Fitting a nanobody to a LysR family regulator

The surface this nanobody covers is made of helices and adjoining loops, with many methionines and leucines and a scattering of charged side chains. It belongs to a LysR family helix-turn-helix regulatory protein from an unclassified Variovorax. All structures and binding outcomes here are computed predictions, not measurements.

Target sequence: MHQMNSMDMNLLAALDALLSTGSVSAAAERMHLSAPAMSHTLARIREALGDSVLVRAGRKLIPTPRAQAMREPLRRLMADALLLM

Starting nanobody: EVQLVESGGGLVQPGGSLRLSCAASGRILISLFAGWYRQAPGKGRELVAGIDGSGSVTGYADSVKGRFTISRDNAKNTLYLQMNSLRPEDTAVYYCAFYLLAEGPGGPTIYKYWGQGTLVTVSS

Structure prediction before any mutation:
Amino acid sequence: MHQMNSMDMNLLAALDALLSTGSVSAAAERMHLSAPAMSHTLARIREALGDSVLVRAGRKLIPTPRAQAMREPLRRLMADALLLM
Amino acid sequence: EVQLVESGGGLVQPGGSLRLSCAASGRILISLFAGWYRQAPGKGRELVAGIDGSGSVTGYADSVKGRFTISRDNAKNTLYLQMNSLRPEDTAVYYCAFYLLAEGPGGPTIYKYWGQGTLVTVSS
């Protein structure tokens, strides 16, 4: 295990925005990114996590069960990081 | 399961230095945010230094800025805190914590793991 995957603060913040809003366009706006840039970021997050993260349910995106389970610990992580940054 | 082993604490005179280490072992999928926390007698636990998964973004509480340096070695899954110019008010139990993506009952998810703590005493 000499090299492992990691997620930087930008990817974590984007994941938090996507899970909080349930919308690529709303997350993009919150992160000051274009919708295409946020779509690319979501693709990177999906690849890193091996999970769809958000799936379509009618007109809305909803978190996958795995992504839903991440929301609370991700929120705690983001709160800790923001205290120092 | 993931386990954290802290080391490097002890008794030191004011102005001295210590280096804390925290080695994580077990099956780790993705390294995320990690930090050093401390709890002084009669006080709550506070985050004093943090570092992102890549190791490139760091942050510090004002009380330790310029004196403490956090770093990580992802090849060894180890977190460090270099503490210089130590003061009596730095006396506390120091804890490392990692946020990691690791296997759980429903598949991989984010967990926060804590060390057991290492005592740092700064006294004449």

Numbering is sequential along each chain, without an antibody scheme. Every replacement is in the nanobody, and each candidate is compared with its parent, the best design so far.

In CDR3, Leu101 grazes target Leu49 and Met70, and Thr109 grazes target Ala69 and Met70. What happens with isoleucine in place of Leu101 and leucine in place of Thr109?

Result: Predicted affinity rises, and both replacements are kept. Leu109 settles against target Ala69 and Met70, Ile101 only brushes target Leu49, and binder Ile30 gains contact with target Met7. Leucine probably covers this nonpolar patch better than threonine, though its contribution is not isolated.

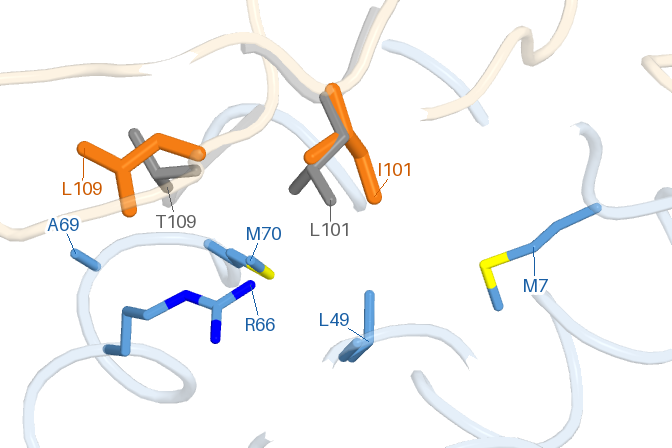
Leucine in place of Thr109 and isoleucine in place of Leu101 near target Leu49, Ala69 and Met70, with old side chains gray, new ones orange and target residues blue. Only one of the repeated predictions is pictured each time, with dashes for its possible hydrogen bonds; the text goes by what most predictions agree on, which may be fewer bonds.

Ile30 in CDR1 rests against target Asn5, Ser6, Met7, Ala48 and Leu49, while Tyr99 in CDR3 contacts target Leu77 and hydrogen-bonds to target Asp80. What about asparagine in place of Ile30 and arginine in place of Tyr99?

Result: The candidate is predicted to bind far worse, with no reliable placement on the target. Arginine could pair with aspartate, but the loss of nonpolar packing may outweigh that.

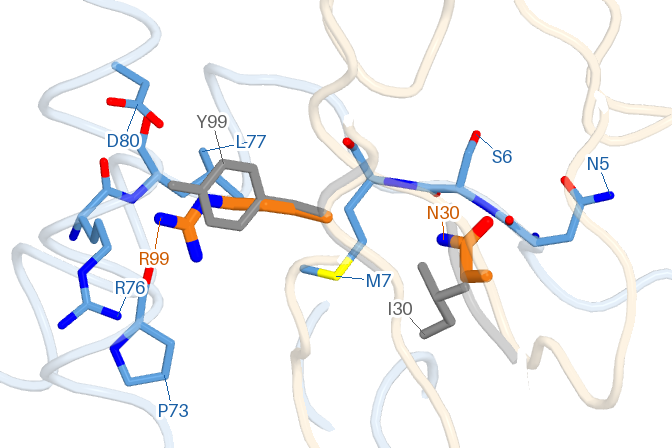
Asparagine in place of Ile30 and arginine in place of Tyr99, overlaid on the parent's pose near target Met7, Leu77 and Asp80.

Ser31 in CDR1 hydrogen-bonds, backbone to backbone, with target Asn5 and Met7, and Thr58 in CDR2 just reaches target Met85. How do leucine in place of Ser31 and tyrosine in place of Thr58 fare?

Result: Predicted affinity falls steeply, and the complex is too uncertain to interpret. Either larger side chain might crowd the interface.

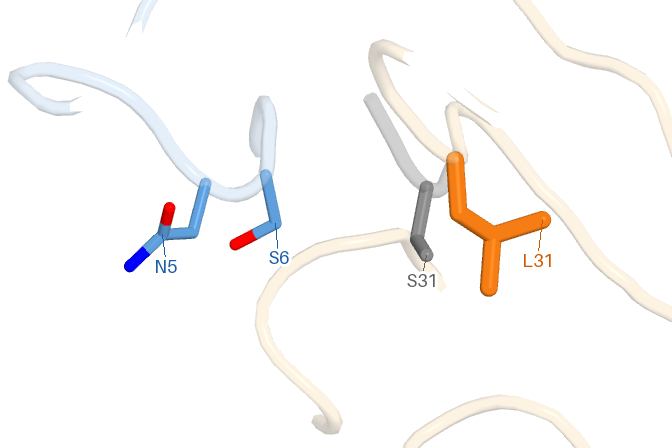
Leucine in place of Ser31 beside target Asn5 and Ser6.

Leu32 in CDR1 nestles among target Met7, Leu12 and Leu77, and Ser54 in CDR2 skims target Ser6, Met7 and Asp8. What follows from glutamate in place of Leu32 and proline in place of Ser54?

Result: The pair is computed to be very unfavorable, leaving no dependable binding geometry. Burying a charge among nonpolar residues is a likely cost, and proline may also distort CDR2.

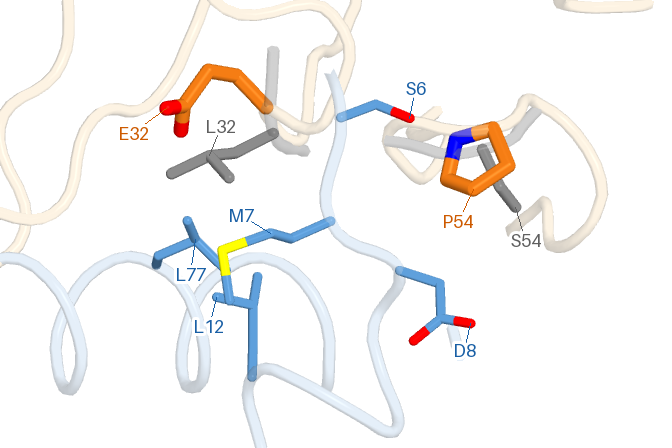
Glutamate in place of Leu32 and proline in place of Ser54, overlaid on the parent's pose near target Met7, Asp8, Leu12 and Leu77.

Binder Tyr99 meets target Leu77 and Asp80, and binder Leu109 covers target Ala69 and Met70. What do leucine in place of Tyr99 and glycine in place of Leu109 do?

Result: Predicted affinity falls sharply, and the nanobody cannot be placed with confidence. Leucine lacks tyrosine's hydrogen-bonding hydroxyl and glycine has no side chain to pack, so both may contribute.

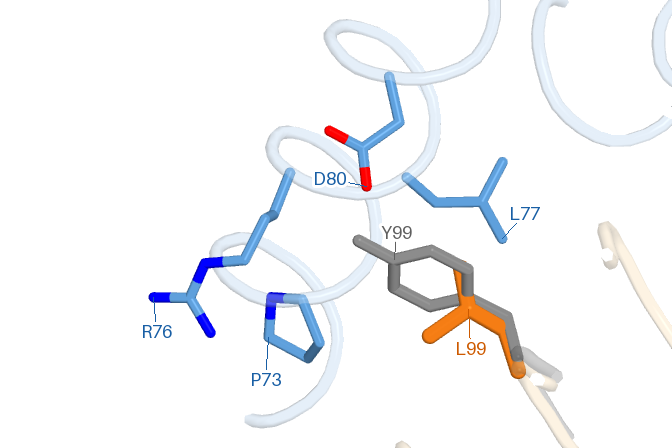
Leucine in place of Tyr99, overlaid on the parent's pose near target Arg76, Leu77 and Asp80.

In CDR2, Ser54 lightly touches target Ser6, Met7 and Asp8, while Ser56 has no consistent partner. How does binding respond to aspartate in place of Ser54 and arginine in place of Ser56?

Result: This candidate is predicted to bind better and becomes the parent. The contacts do not explain why: Asp54 sits near the like charge of target Asp8, and Arg56 makes no lasting contact with the target.

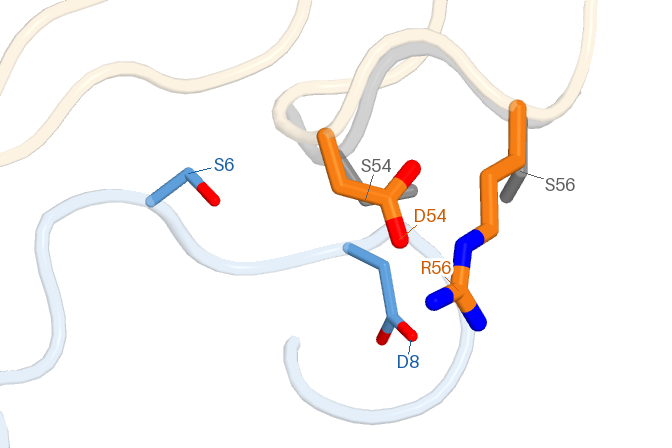
Aspartate in place of Ser54 and arginine in place of Ser56, with target Ser6 and Asp8.

In this parent, neither Arg56 nor Thr58 touches the target steadily. What comes of asparagine in place of Arg56 and isoleucine in place of Thr58?

Result: The change is computed to be favorable, and both replacements carry forward. Ile58 lies against target Met9, Ala81 and Met85, and Asn56 brushes target Asp8. Binder Gly53 gains a backbone hydrogen bond with target Met7, while binder Asp54 hydrogen-bonds to target Ser6 and leans on target Asp8. Binder Tyr99 loses its packing against target Asp80 but keeps the hydrogen bond. Filling a nonpolar patch and seating CDR2 more closely could both help.

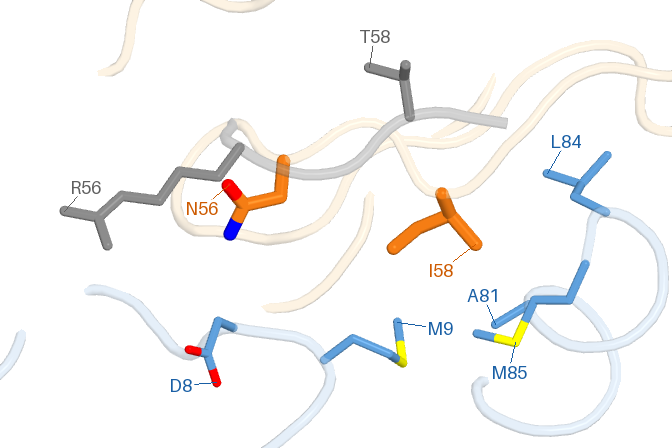
Isoleucine in place of Thr58 and asparagine in place of Arg56 near target Asp8, Met9, Ala81 and Met85.

Binder Leu109 covers target Ala69 and Met70, and its neighbor Ile110 contacts target Met70, Pro73 and Leu74. What about asparagine in place of Leu109 and valine in place of Ile110?

Result: Predicted affinity falls a long way. Asn109 merely grazes its partners, Val110 no longer reaches target Leu74, and binder Pro108 loses a backbone hydrogen bond to target Arg66. CDR3 seems to need nonpolar bulk here.

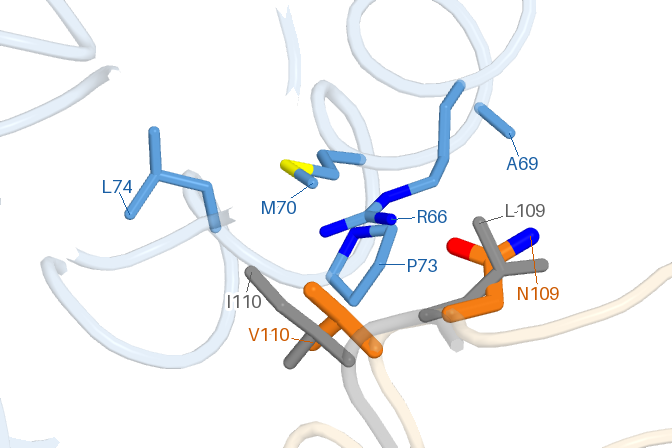
Valine in place of Ile110 and asparagine in place of Leu109 near target Ala69, Met70, Pro73 and Leu74.

Binder Ile58 sits against target Met9, Ala81 and Met85, while binder Tyr99 lies along target Arg76 and Leu77 and bonds to target Asp80. What if leucine stands in place of each?

Result: The candidate is predicted to bind much worse, with no trustworthy pose. Losing the tyrosine's hydrogen bond or moving the branch point at position 58 could be responsible.

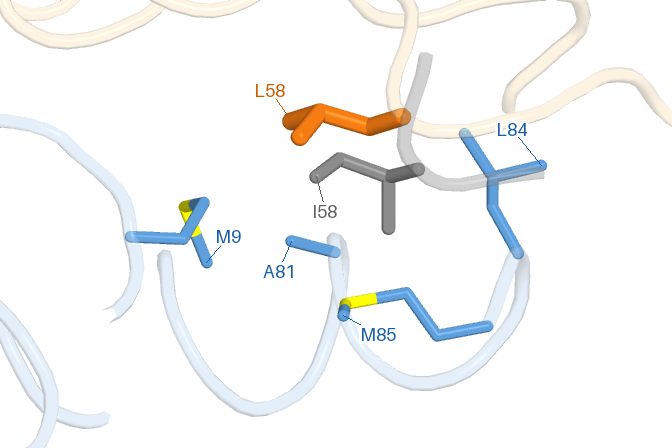
Leucine in place of Ile58 near target Met9, Ala81 and Met85.

Leu29 in CDR1 skims target Met4 and Asn5, and binder Leu109 rests on target Ala69 and Met70. How do glutamate in place of Leu29 and methionine in place of Leu109 fare?

Result: They are computed to be strongly unfavorable. Glu29 gains a backbone hydrogen bond with target Asn5, and other contacts form with target Met4 and Ser6. However, Met109 holds only target Ala69, and binder Phe33 loses contact with target Asp80. These losses may matter more than the gains.

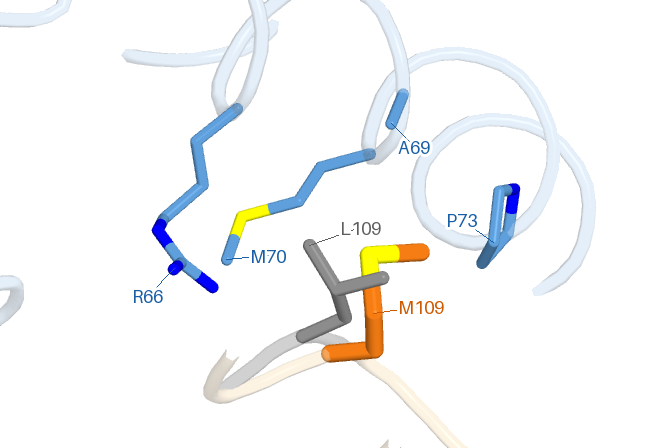
Methionine in place of Leu109 near target Ala69 and Met70.

Binder Ser31 pairs its backbone with target Asn5 and Met7, and Phe33 in CDR1 presses against target Leu77, Asp80 and Ala81. What happens with alanine in place of Ser31 and tyrosine in place of Phe33?

Result: Predicted affinity falls greatly, and no convincing complex emerges. One hydroxyl is removed and another added, which suggests that this stretch is sensitive to small changes.

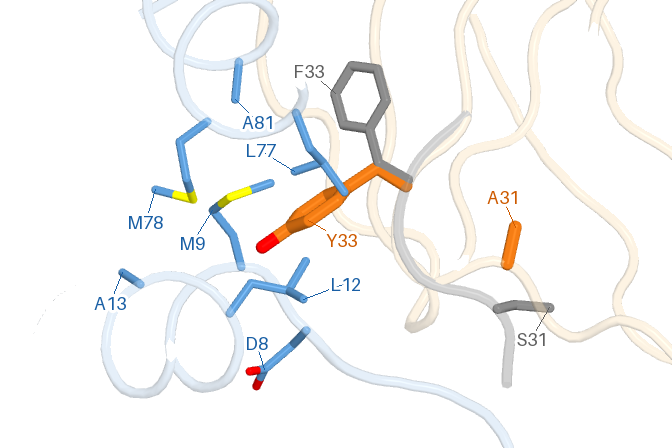
Tyrosine in place of Phe33 and alanine in place of Ser31, overlaid on the parent's pose near target Met9, Leu77 and Ala81.

Asp52 in CDR2 touches target Asp8 and Met9, hydrogen-bonding to the latter's backbone, and binder Ile58 contacts target Met9, Ala81 and Met85. What do asparagine in place of Asp52 and leucine in place of Ile58 bring?

Result: This candidate is predicted to bind far worse. Asn52 bonds to the backbone of target Met7 instead, Leu58 misses target Met85, and binder Ser31 and Gly53 lose their backbone bonds to target Met7. Even these similar side chains apparently upset the pairing with the target loop.

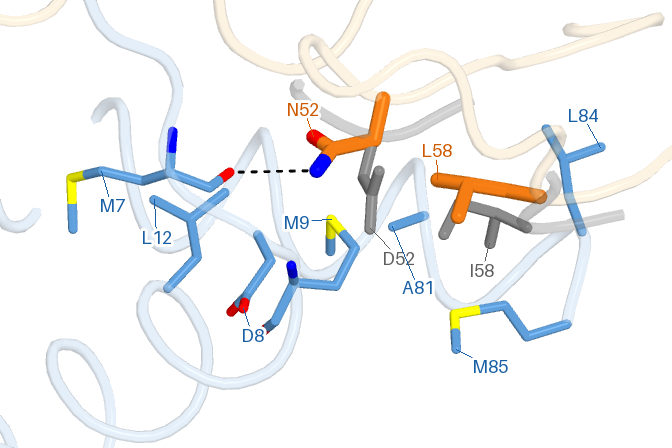
Leucine in place of Ile58 and asparagine in place of Asp52 near target Met7, Met9 and Met85.

Binder Asp52 bonds to the backbone of target Met9, and binder Gly53 to that of target Met7. What about glutamate in place of Asp52 and arginine in place of Gly53?

Result: Predicted affinity falls sharply. The nanobody shifts and both bonds vanish, as does the one between binder Ser31 and target Asn5. Glu52 still contacts target Met9, while Arg53 only brushes target Asn5 and Met7. There is probably too little room for the added bulk.

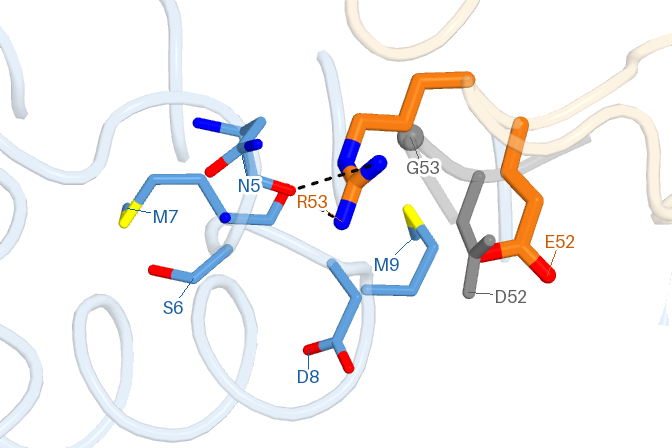
Glutamate in place of Asp52 and arginine in place of Gly53 beside target Asn5 through Met9.

Binder Ile30 now contacts target Asn5, Ser6, Met7 and Ala48, and binder Leu109 covers target Ala69 and Met70. What is the effect of serine in place of each?

Result: The pair is computed to be highly unfavorable. Ser30 keeps only target Asn5 and Ser109 hardly reaches its partners, although binder Ile101 gains packing with target Leu49. Small polar side chains likely leave both patches poorly covered.

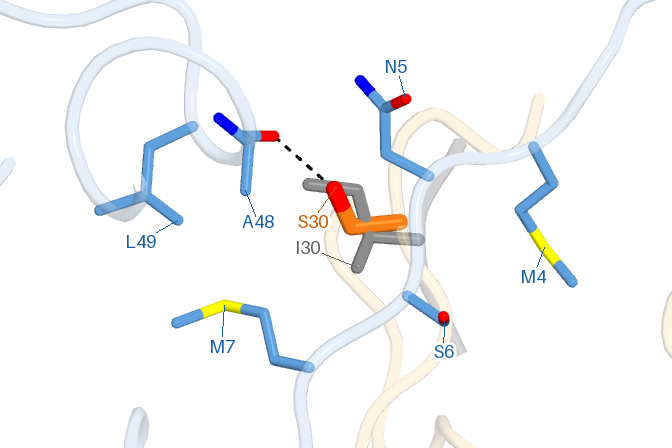
Serine in place of Ile30 near target Asn5, Ser6, Met7 and Ala48.

Binder Phe33 meets target Leu77, Asp80 and Ala81, and binder Leu109 meets target Ala69 and Met70. How do tyrosine in place of Phe33 and phenylalanine in place of Leu109 compare?

Result: The candidate is predicted to bind worse. Both positions keep their partners, with Tyr33 adding target Met9 and Phe109 adding target Pro73, so the contacts do not account for the decline. Burying the tyrosine hydroxyl is one possible cost.

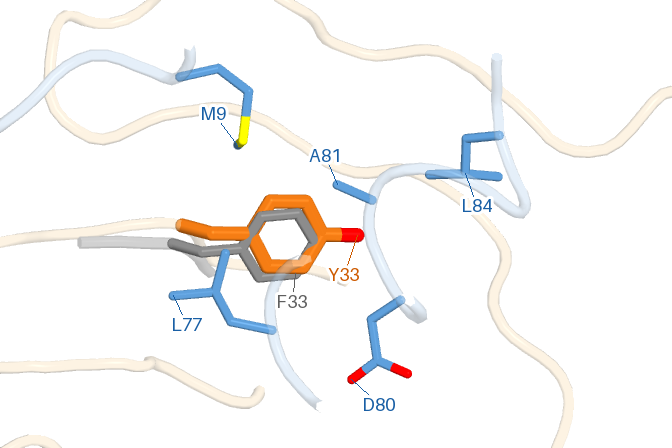
Tyrosine in place of Phe33 near target Met9, Leu77, Asp80 and Ala81.

Binder Leu29 grazes target Met4 and Asn5, while binder Asp52 lies against target Asp8 and bonds to the backbone of target Met9. What follows from isoleucine in place of Leu29 and glutamate in place of Asp52?

Result: Predicted affinity falls. Ile29 just touches target Asn5, and Glu52 keeps the hydrogen bond but brings its charge close to target Asp8. Binder Gly53 and Asp54 lose their bonds to target Met7 and Ser6, suggesting that the longer side chain unseats CDR2.

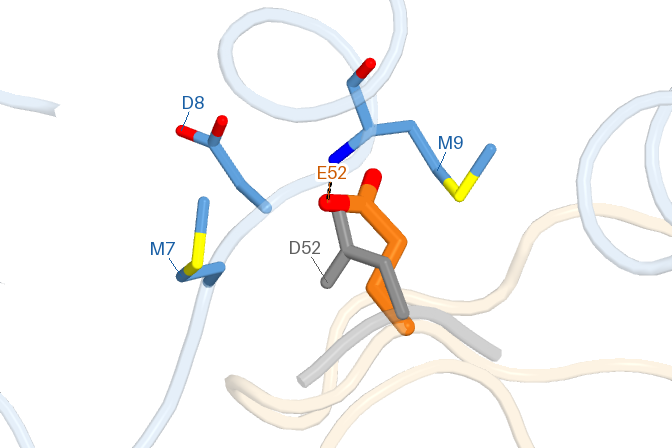
Glutamate in place of Asp52 beside target Met7, Asp8 and Met9.

The best design overall is the seventh candidate, which differs from the start by Asp54, Asn56, Ile58, Ile101 and Leu109. It is predicted to bind far better than the starting nanobody.

Final nanobody: EVQLVESGGGLVQPGGSLRLSCAASGRILISLFAGWYRQAPGKGRELVAGIDGDGNVIGYADSVKGRFTISRDNAKNTLYLQMNSLRPEDTAVYYCAFYLIAEGPGGPLIYKYWGQGTLVTVSS

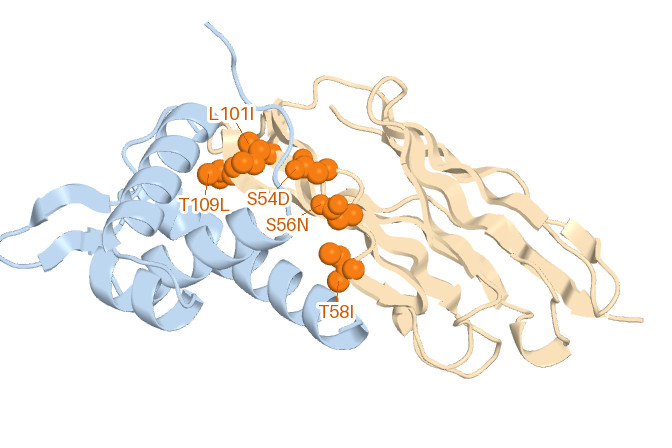
The whole final complex, with the target pale blue, the binder pale orange and the side chains that differ from the start as orange spheres.

What, then, does this target want? Because the replacements come in pairs, preferences at single positions are inferences. The predictions favor closely fitted nonpolar side chains on the binder: Ile30, Leu32 and Phe33 around target Met7 and Leu77, Ile58 against target Met9, Ala81 and Met85, and Leu109 and Ile110 over target Met70 and its neighbors.

They also favor compact binder residues, Ser31, Asp52, Gly53 and Asp54, hydrogen-bonded along target Asn5 through Met9. Target Asp80 takes hydrogen bonds from binder Tyr37 and Tyr99 and a salt bridge from binder Lys112, with framework Leu47 packed alongside. The predictions argue against small or polar residues at the nonpolar patches, extra bulk at binder positions 31, 52 and 53, and giving up Tyr99. Even a near match, such as leucine in place of Ile58, should not be assumed harmless.